# Editing a minibinder against a DUF2513 protein

The target is the DUF2513 domain-containing protein from Parolsenella catena.

Target sequence: MKRDLDLVRMILLEAEEADGRLDLSRFVDASHSLDLLGFHAAMMADAGLVDAEVGHAMGGRCSSVTVNRLTWAGEDYLDAIRSDTVWQRVKAAMRDTVGDTALSVVKEAGLALSLSLIKAKLGV

Starting minibinder: MKKKFTKKEKKELRKKKKQKLARRLFILLMKLKKREKKLKKAAKYYYDKYQKNPGNDGYRRKFNYLYRRYKKVRRKRHKVQEMLINMEDVQ

Predicted structure:
């Protein structure tokens, strides 16, 4: 399964708004299997963005996915790409490589683009 | 006397108002960022204290209080930052 950074951003946004723990099974649909959501939650936990619990059934299929909370690093990452305007520009700047780009580079790009946009409004 | 403004004068007045709003939003953004940073640092301090002493309800309650205030300021900062980012560019 490949990284989907739009999905990562959605999970972070939903986890921030959640009243307590976030059960990712509610986001299963035609495009997002529980296995895909579990893969992303595990990857995000490994990256230090969230505290998550991923359960597996016999045969290795994902059976449950819960995001308990954002970490401090998860809040910082989300902050850098929270703005849809900024996020669309980050994706445009990285084109087809955004999914393979290190999260730290994506974060730095978001911060740089935010500053650039603000400078443009100030006339600097 | 300024009863009637030309098209050029109206455009220049609108530009000046837009620049003034952007500067006010930026000043507010910086104030909110400073407050947010202080609250985050204080919340992290008590978070670490509580993690090392899980039975200490004083540390837990202090963290919860500071974290709630931090989130409130952070939410306001997000709104102000998004307003500034989405303004029309200065021409």
């Amino acid at each position: 399964m490949k990284r989907d950074l739009d999905l990562v951003r959605m999970i972070l946004l939903e986890a921030e708004e959640a009243d307590g723990r976030l059960d990712l099974s509610r986001f299963v649909d035609a495009s997002h299997s529980l296995d895909l959501l579990g893969f992303h939650a595990a990857m995000m936990a490994d990256a230090g963005l969230v505290d998550a619990e991923v359960g597996h059934a016999m045969g290795g299929r994902c059976s449950s996915v819960t995001v308990n909370r954002l970490t401090w690093a998860g809040e910082d990452y989300l902050d850098a790409i929270r703005s849809d305007t900024v996020w669309q520009r980050v994706k445009a700047a990285m084109r087809d490589t955004v999914g393979d780009t290190a999260l730290s580079v994506v974060k730095e790009a978001g911060l740089a683009l935010s500053l650039s946009l603000i400078k443009a409004k100030l006339g600097v | 006397m300024k009863k009637k403004f030309t098209k050029k004068e109206k455009k220049e007045l609108r530009k000046k108002k837009k620049q003034k709003l952007a500067r006010r939003l930026f000043i507010l953004l910086m104030k909110l960022k400073k407050r947010e940073k202080k609250l985050k640092k204080a919340a992290k301090y008590y978070y670490d204290k509580y993690q090392k002493n899980p039975g200490n309800d004083g540390y837990r309650r202090k963290f919860n209080y500071l974290y709630r205030r931090y989130k409130k300021v952070r939410r306001k900062r997000h709104k102000v930052q998004e307003m500034l980012i989405n303004m029309e560019d200065v021409q």

Every structure and binding effect described here is a computational prediction, not a measurement.

## 1. What do L29M and A43E do together?

Both edits lie in the binder's first helix, where L29 grazes the target's I118 and A43 grazes its W72. The mutant is predicted to bind more weakly than the starting design. M29 packs against I118, but E43 only brushes the target's R69 and W72, and binder Y70 loses its hydrogen bond to target E75. An added acid may suit this acidic neighbourhood poorly, though either edit could be responsible.

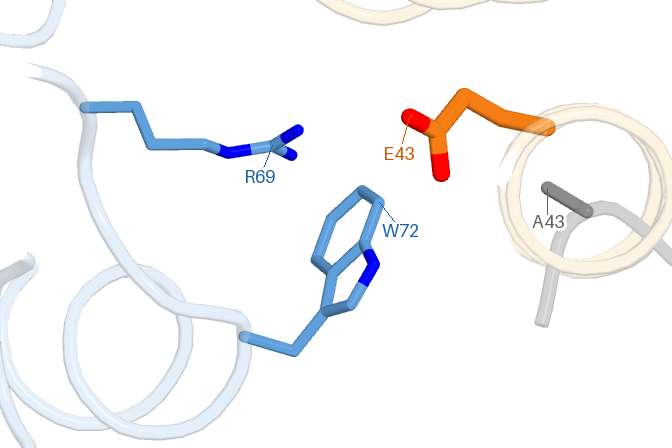
A43E beside target R69 and W72, with the old side chain gray, the new one orange and target residues blue. Throughout, dashed lines are the polar contacts of just the one model drawn; some don't hold up in repeat predictions, and the text doesn't count them.

## 2. How does the design respond to Q19I and H78Q?

Q19, in the first helix, has no lasting target contact. H78, in the second, hydrogen-bonds to the target's D79 and R82 and rests against R82. Predicted binding is about unchanged, so the starting design stays. I19 makes no lasting contact either. Q78 keeps the D79 bond and the R82 packing, suggesting that the lost bond to R82 is dispensable.

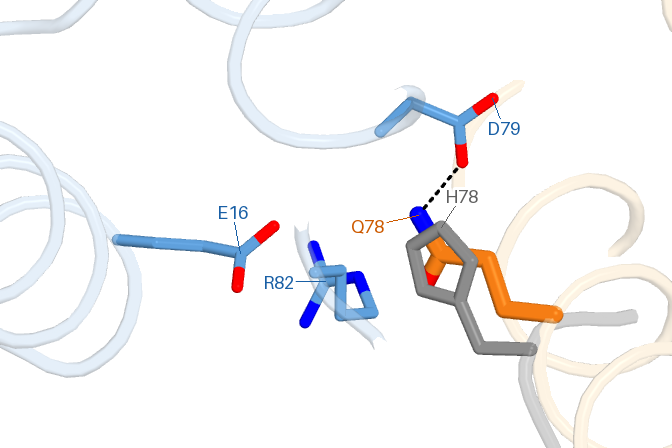
H78Q with target E16, D79 and R82.

## 3. What comes of pairing Y47W with E82L?

Y47, in the first helix, lightly touches the target's W72, while E82, in the second, hydrogen-bonds to and packs against its S83. The predicted effect is negative, and both edits are dropped. W47 just reaches target R69, and L82 hardly meets S83. Leucine cannot accept the serine's hydrogen bond, which plausibly contributes to the loss.

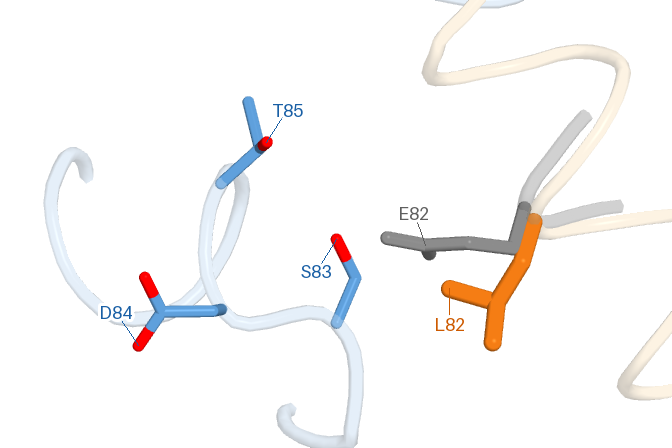
E82L with target S83, D84 and T85.

## 4. Do F26Y and V90P change the fit?

F26 lies against the target's hydrophobic I118 and L122, and V90, in the binder's tail, against its K121. This mutant is predicted to bind more tightly and becomes the best design so far, carrying both edits forward. Y26 and P90 keep the same partners, and binder I85 now also packs on I118. Proline may steady the tail, but the two contributions cannot be separated.

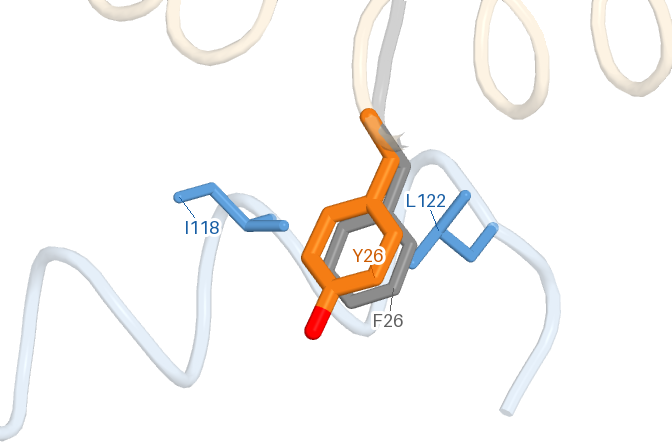
F26Y with target I118 and L122.

## 5. What happens with R77E and E88L?

R77, in the second helix, forms a salt bridge with the target's D79, and E88, in the tail, skims its K121. Predicted binding is weaker than for the best design so far. L88 still only skims K121, but E77 has no lasting contact, binder E36 sits near the like-charged D79, and binder I85 loses its I118 packing. Reversing a charge beside an acid is the likelier cause.

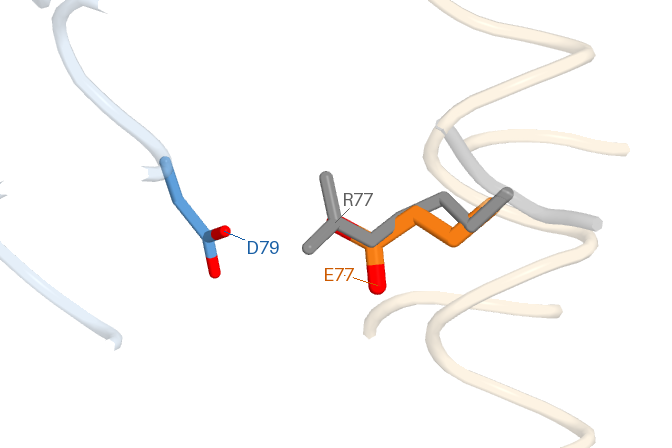
R77E with target D79.

## 6. Where do K40R and A42P lead?

In the first helix, K40 packs on the target's W72 and forms a salt bridge with its D76, while A42 has no regular partner. The predicted effect is positive, and the mutant becomes the best design so far with both edits. R40 keeps the lysine's contacts and adds a hydrogen bond to the W72 backbone. Binder F63 and Y47 now pack on target W72 and R69, respectively. Arginine's broad, donor-rich tip may explain the gain, although P42, still without contact, could help by bending the helix.

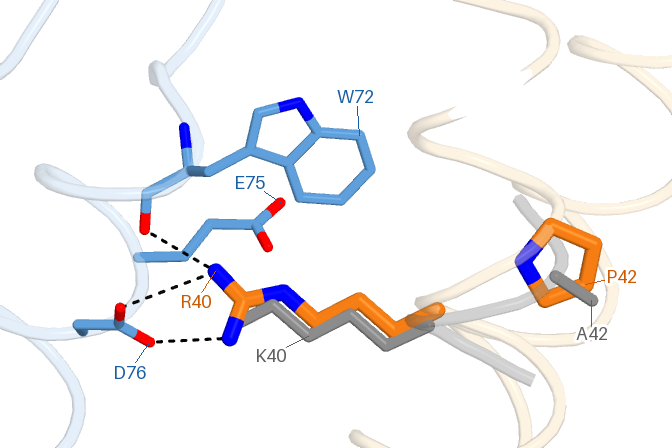
K40R and A42P with target W72, E75 and D76.

## 7. What is the effect of Q19I with L84I?

Q19 now brushes the target's K121, L122 and G123, and L84, late in the second helix, packs on its I118. The mutant is predicted to bind about as tightly as the best design so far, which is retained. I19 packs on L122 and G123, and I84 on I118 and K121. These extra contacts apparently add little.

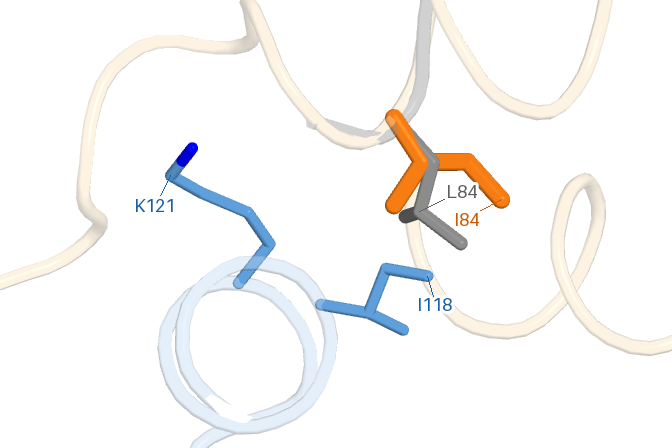
L84I with target I118 and K121.

## 8. How do Y26N and D89N fare?

Y26 covers the target's I118 and L122. D89, in the tail, packs on its K121 and forms a salt bridge with it. The predicted effect is roughly neutral, and neither edit is kept. N26 reaches only L122, and N89 keeps the packing without the charge pair. Neither the ring nor this salt bridge seems essential.

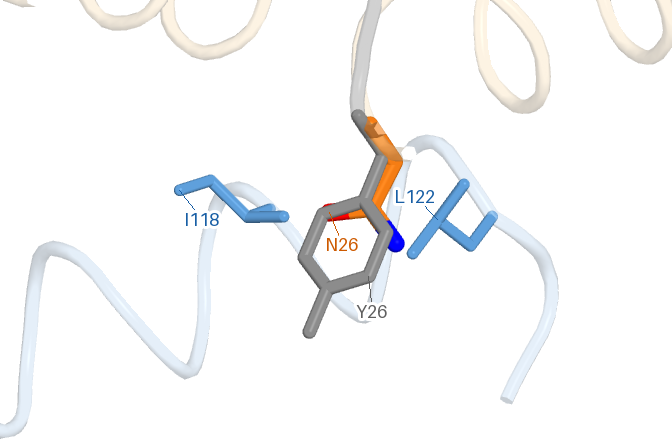
Y26N with target I118 and L122.

## 9. And if D89N is combined with F63Y?

F63, in the second helix, lies against the target's W72, and D89 pairs with its K121. Predicted binding again hardly moves, so the best design so far stands. Y63 keeps the ring contact with W72, and N89 again packs on K121 without a salt bridge. Exposure to water may make that charge pair worth little.

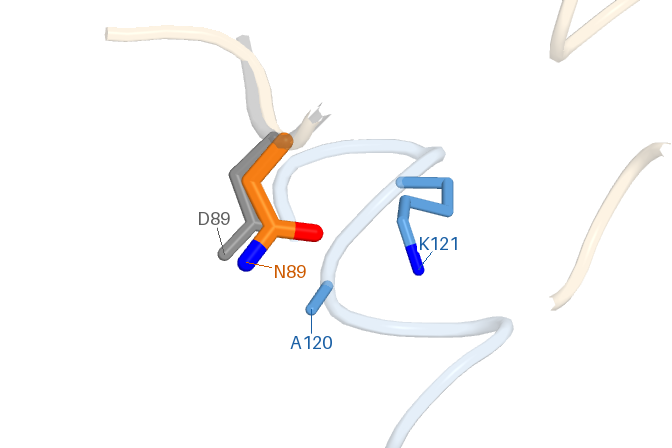
D89N with target A120 and K121.

## 10. What follows from A43V and R74Y?

A43 grazes the target's W72. R74, in the second helix, forms salt bridges with its E16 and D79, packs on its E75 and hydrogen-bonds to that residue's backbone. The mutant is predicted to bind more weakly. Y74 packs on target E75 and R82 and bonds to R82, but both bridges vanish, and new ones from binder K71 to E16 and E75 evidently do not compensate. V43 packs on W72, while binder F63 and Y67 lose that packing and R40 loses its backbone bond. Lost charge and crowding are both plausible causes.

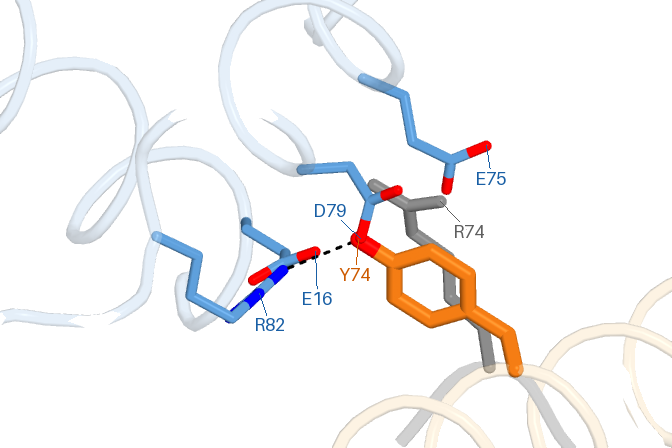
R74Y with target E16, E75, D79 and R82.

## 11. Do F63L and K71R make a difference?

In the second helix, F63 packs on the target's W72 and K71 just reaches its E16. There is little predicted change, and the edits are set aside. L63 loses regular contact, while R71 hydrogen-bonds to the E16 backbone. Either both changes are minor or they offset each other.

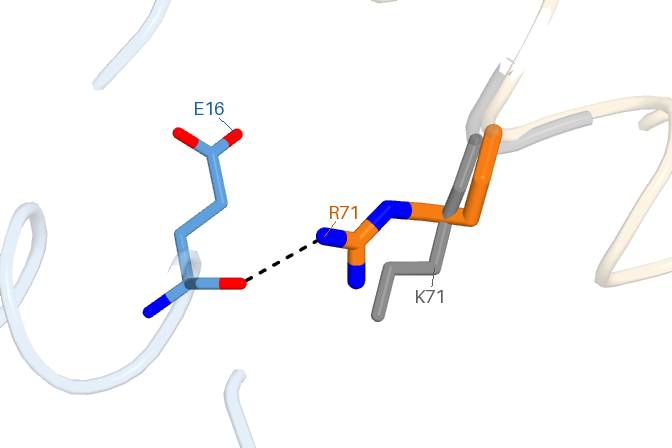
K71R with target E16.

## 12. What about H78Q alongside E88P?

H78 bonds to the target's D79 and R82, and E88 skims its K121. The predicted effect is negligible, leaving the best design so far in place. Q78 again keeps the D79 bond and R82 packing, and P88 remains peripheral. Binder R74 loses its bridge to D79, and Y70 its packing on target E75, at no apparent cost. Glutamine seems an adequate substitute for this histidine.

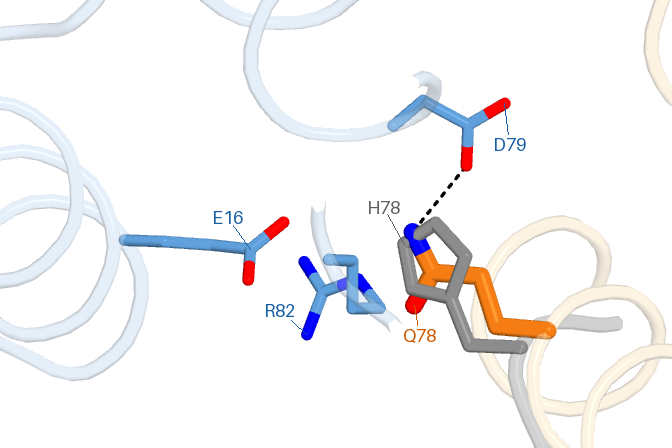
H78Q with target E16, D79 and R82.

## 13. How do Y26F and I85E play out?

Y26 rests on the target's I118 and L122. I85 packs on its T85 and I118 and bonds to its K121 through the backbone. Weaker binding is predicted. F26 keeps the same partners. E85 keeps the K121 bond, hydrogen-bonds to target S83 and S114, and packs on L117 and I118, but binder E82 loses S83. Since position 26 tolerated asparagine, the likelier problem is a charge placed against hydrophobic residues, displacing a neighbour's bond.

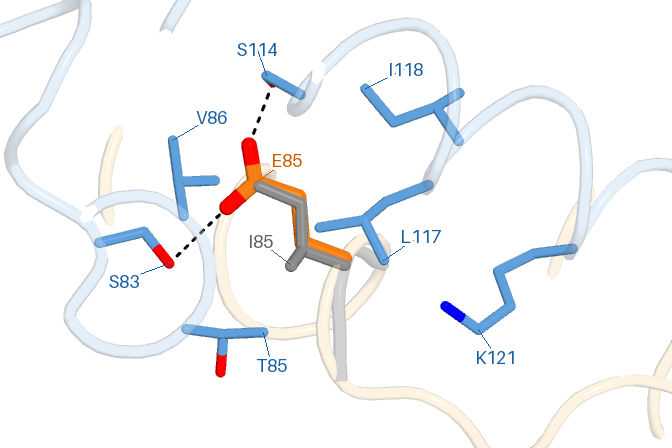
I85E with target S83, T85, S114, L117, I118 and K121.

## 14. What do K44L and E82Y bring?

K44, in the first helix, lies along the target's W72, and E82 bonds to its S83. The predicted effect is strongly negative. L44 still packs on W72, but binder R40 loses its backbone bond there and F63 its packing. Y82 has no lasting contact, and binder R74 sits near the like-charged target R82. Disturbing two parts of the interface at once may explain the size of the drop.

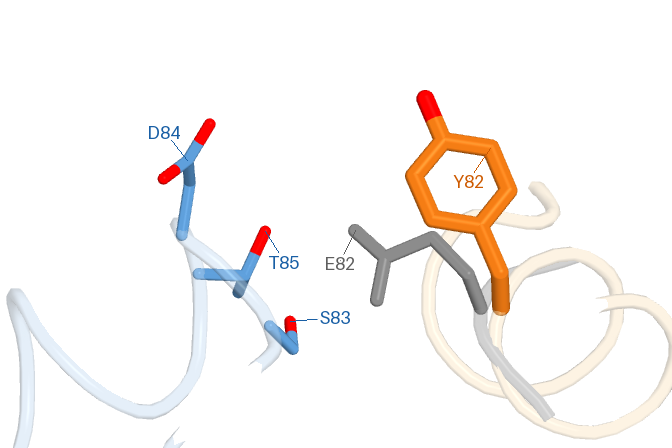
E82Y with target S83, D84 and T85.

## 15. What results from Y47F and G58Y?

Y47 hydrogen-bonds to and packs on the target's R69, while G58, in the second helix, has no regular partner. Predicted binding is much the same, and neither edit is adopted. F47 gives up the hydrogen bond but packs on R69 and W72, binder R40 gains a salt bridge to target E75, and Y58 finds no partner. The hydroxyl at 47 appears optional.

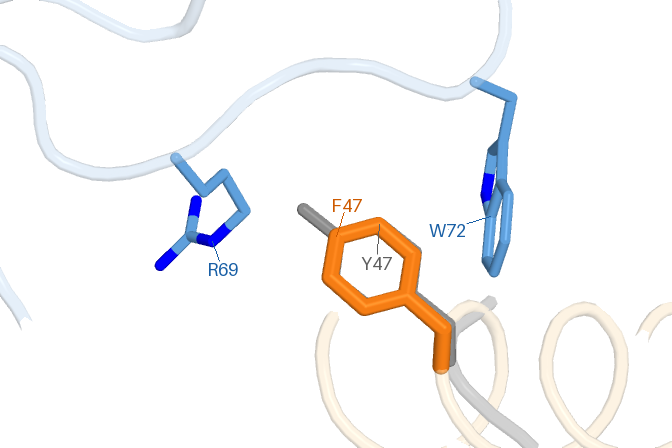
Y47F with target R69 and W72.

## 16. How does R40Y with L84I compare?

R40 packs on the target's W72, bonds to its backbone and forms a salt bridge with target D76. L84 packs on target I118. This pair is predicted to bind more weakly. Y40 keeps only the packing, binder F63 loses W72, and Y70 loses target E75. I84 again adds a K121 contact. Because L84I was tolerated earlier, the loss of arginine's charge and hydrogen bond is the probable cause.

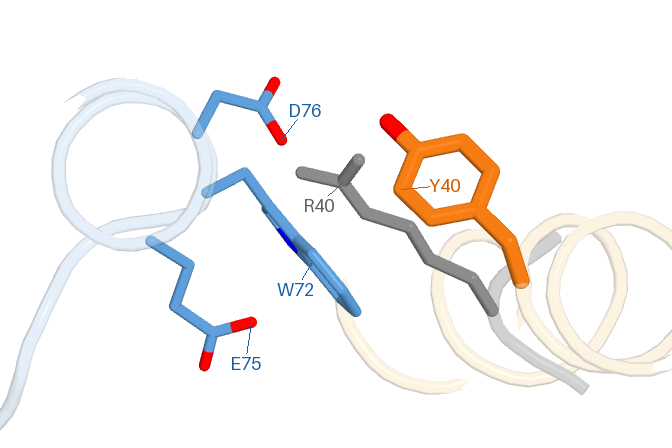
R40Y with target W72, E75 and D76.

## 17. Do Q19M and A22G matter?

In the first helix, Q19 brushes the target's K121, L122 and G123, and A22 packs on K121. The predicted effect is about nil, so nothing is carried forward. M19 and G22 each touch K121 and L122 only lightly. This edge of the interface seems to contribute little.

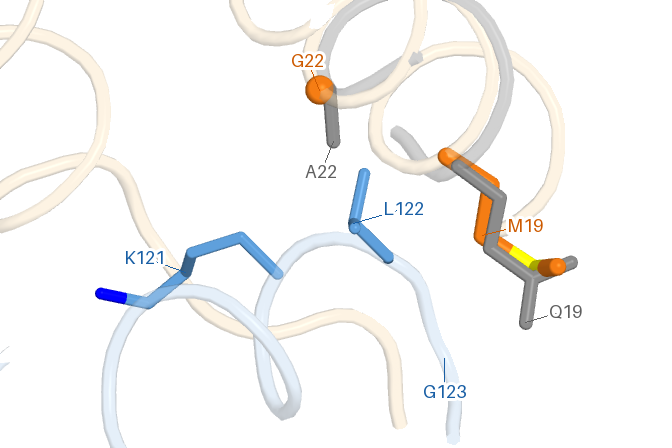
Q19M and A22G with target K121, L122 and G123.

## 18. What does K44L do when paired with E88Q?

K44 packs on the target's W72, and E88 skims its K121. Binding is predicted to weaken. Q88 stays peripheral, and L44 keeps W72, but once again binder R40 loses its backbone bond and F63 its packing. Position 88 tolerated proline, so suspicion falls on K44L. Lysine's long, charge-tipped chain may suit the tryptophan ring better than branched leucine does.

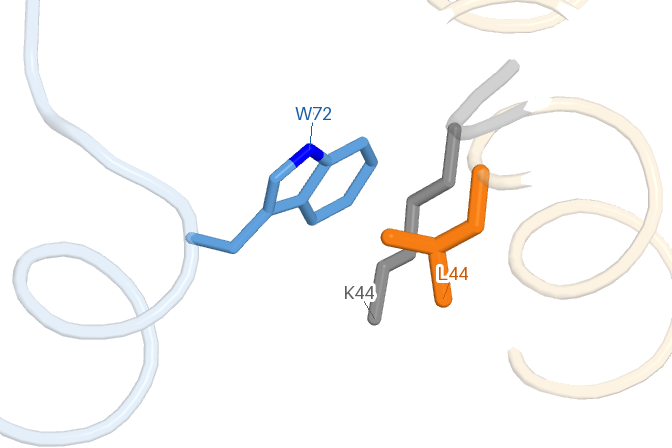
K44L with target W72.

## 19. What changes with R23W and E82A?

R23, in the first helix, packs on the target's L122, and E82 bonds to its S83. The predicted effect is negative. W23 keeps the packing and adds a bond to the L122 backbone, but A82 loses S83. Binder Y47, F63 and I85 also lose packing on target R69, W72 and T85, respectively. All three replacements of E82 accompany weaker predicted binding, which implicates the glutamate, although none was tested alone.

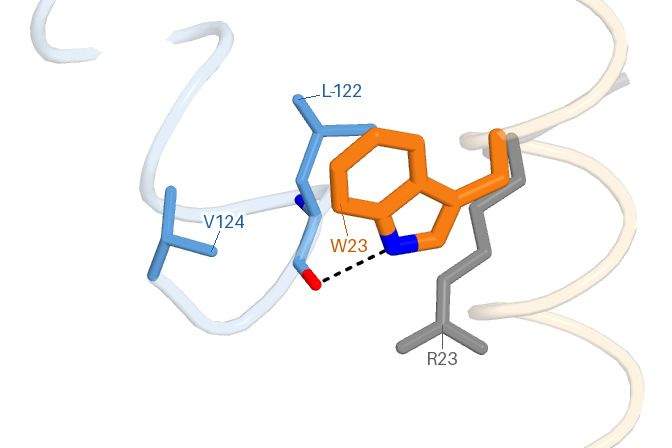
R23W with target L122 and V124.

## What does this target want from a binder?

The best design overall is mutant 6, which carries F26Y, K40R, A42P and V90P. It is predicted to bind more tightly than the starting design, with a confidently modelled interface.

Final sequence: MKKKFTKKEKKELRKKKKQKLARRLYILLMKLKKREKKLRKPAKYYYDKYQKNPGNDGYRRKFNYLYRRYKKVRRKRHKVQEMLINMEDPQ

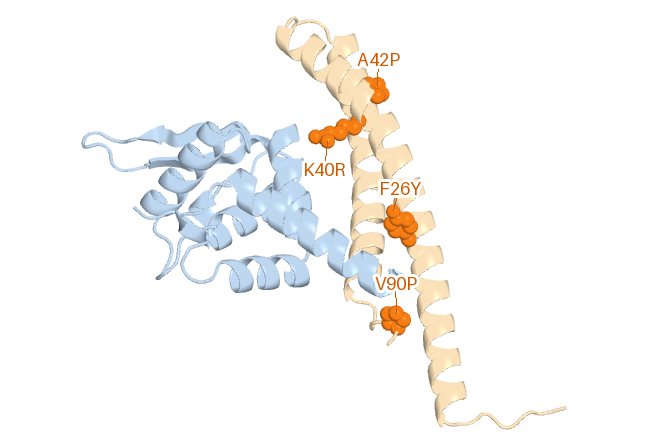
The final complex, with the target pale blue, the binder pale orange and side chains that differ from the start as orange spheres.

The predictions favor positive charge facing the target's acids: binder R40 for D76, R74 for E16 and D79, and R77 for D79. Around the target's W72, they favor long basic side chains at binder positions 40 and 44, with binder Y67 and Y70 packing on the ring and bonding to target E75. They also favor glutamate at binder position 82, facing target S83, and hydrophobic side chains at binder positions 84 and 85, against target I118.

Binder positions 19, 22, 26, 63, 78 and 89 appear more forgiving. The changes to avoid are removing or reversing the basic charges, putting leucine at 44, replacing E82 with a nonpolar or aromatic residue, and placing an acid at 85. Since every edit came in a pair, these preferences remain inferences.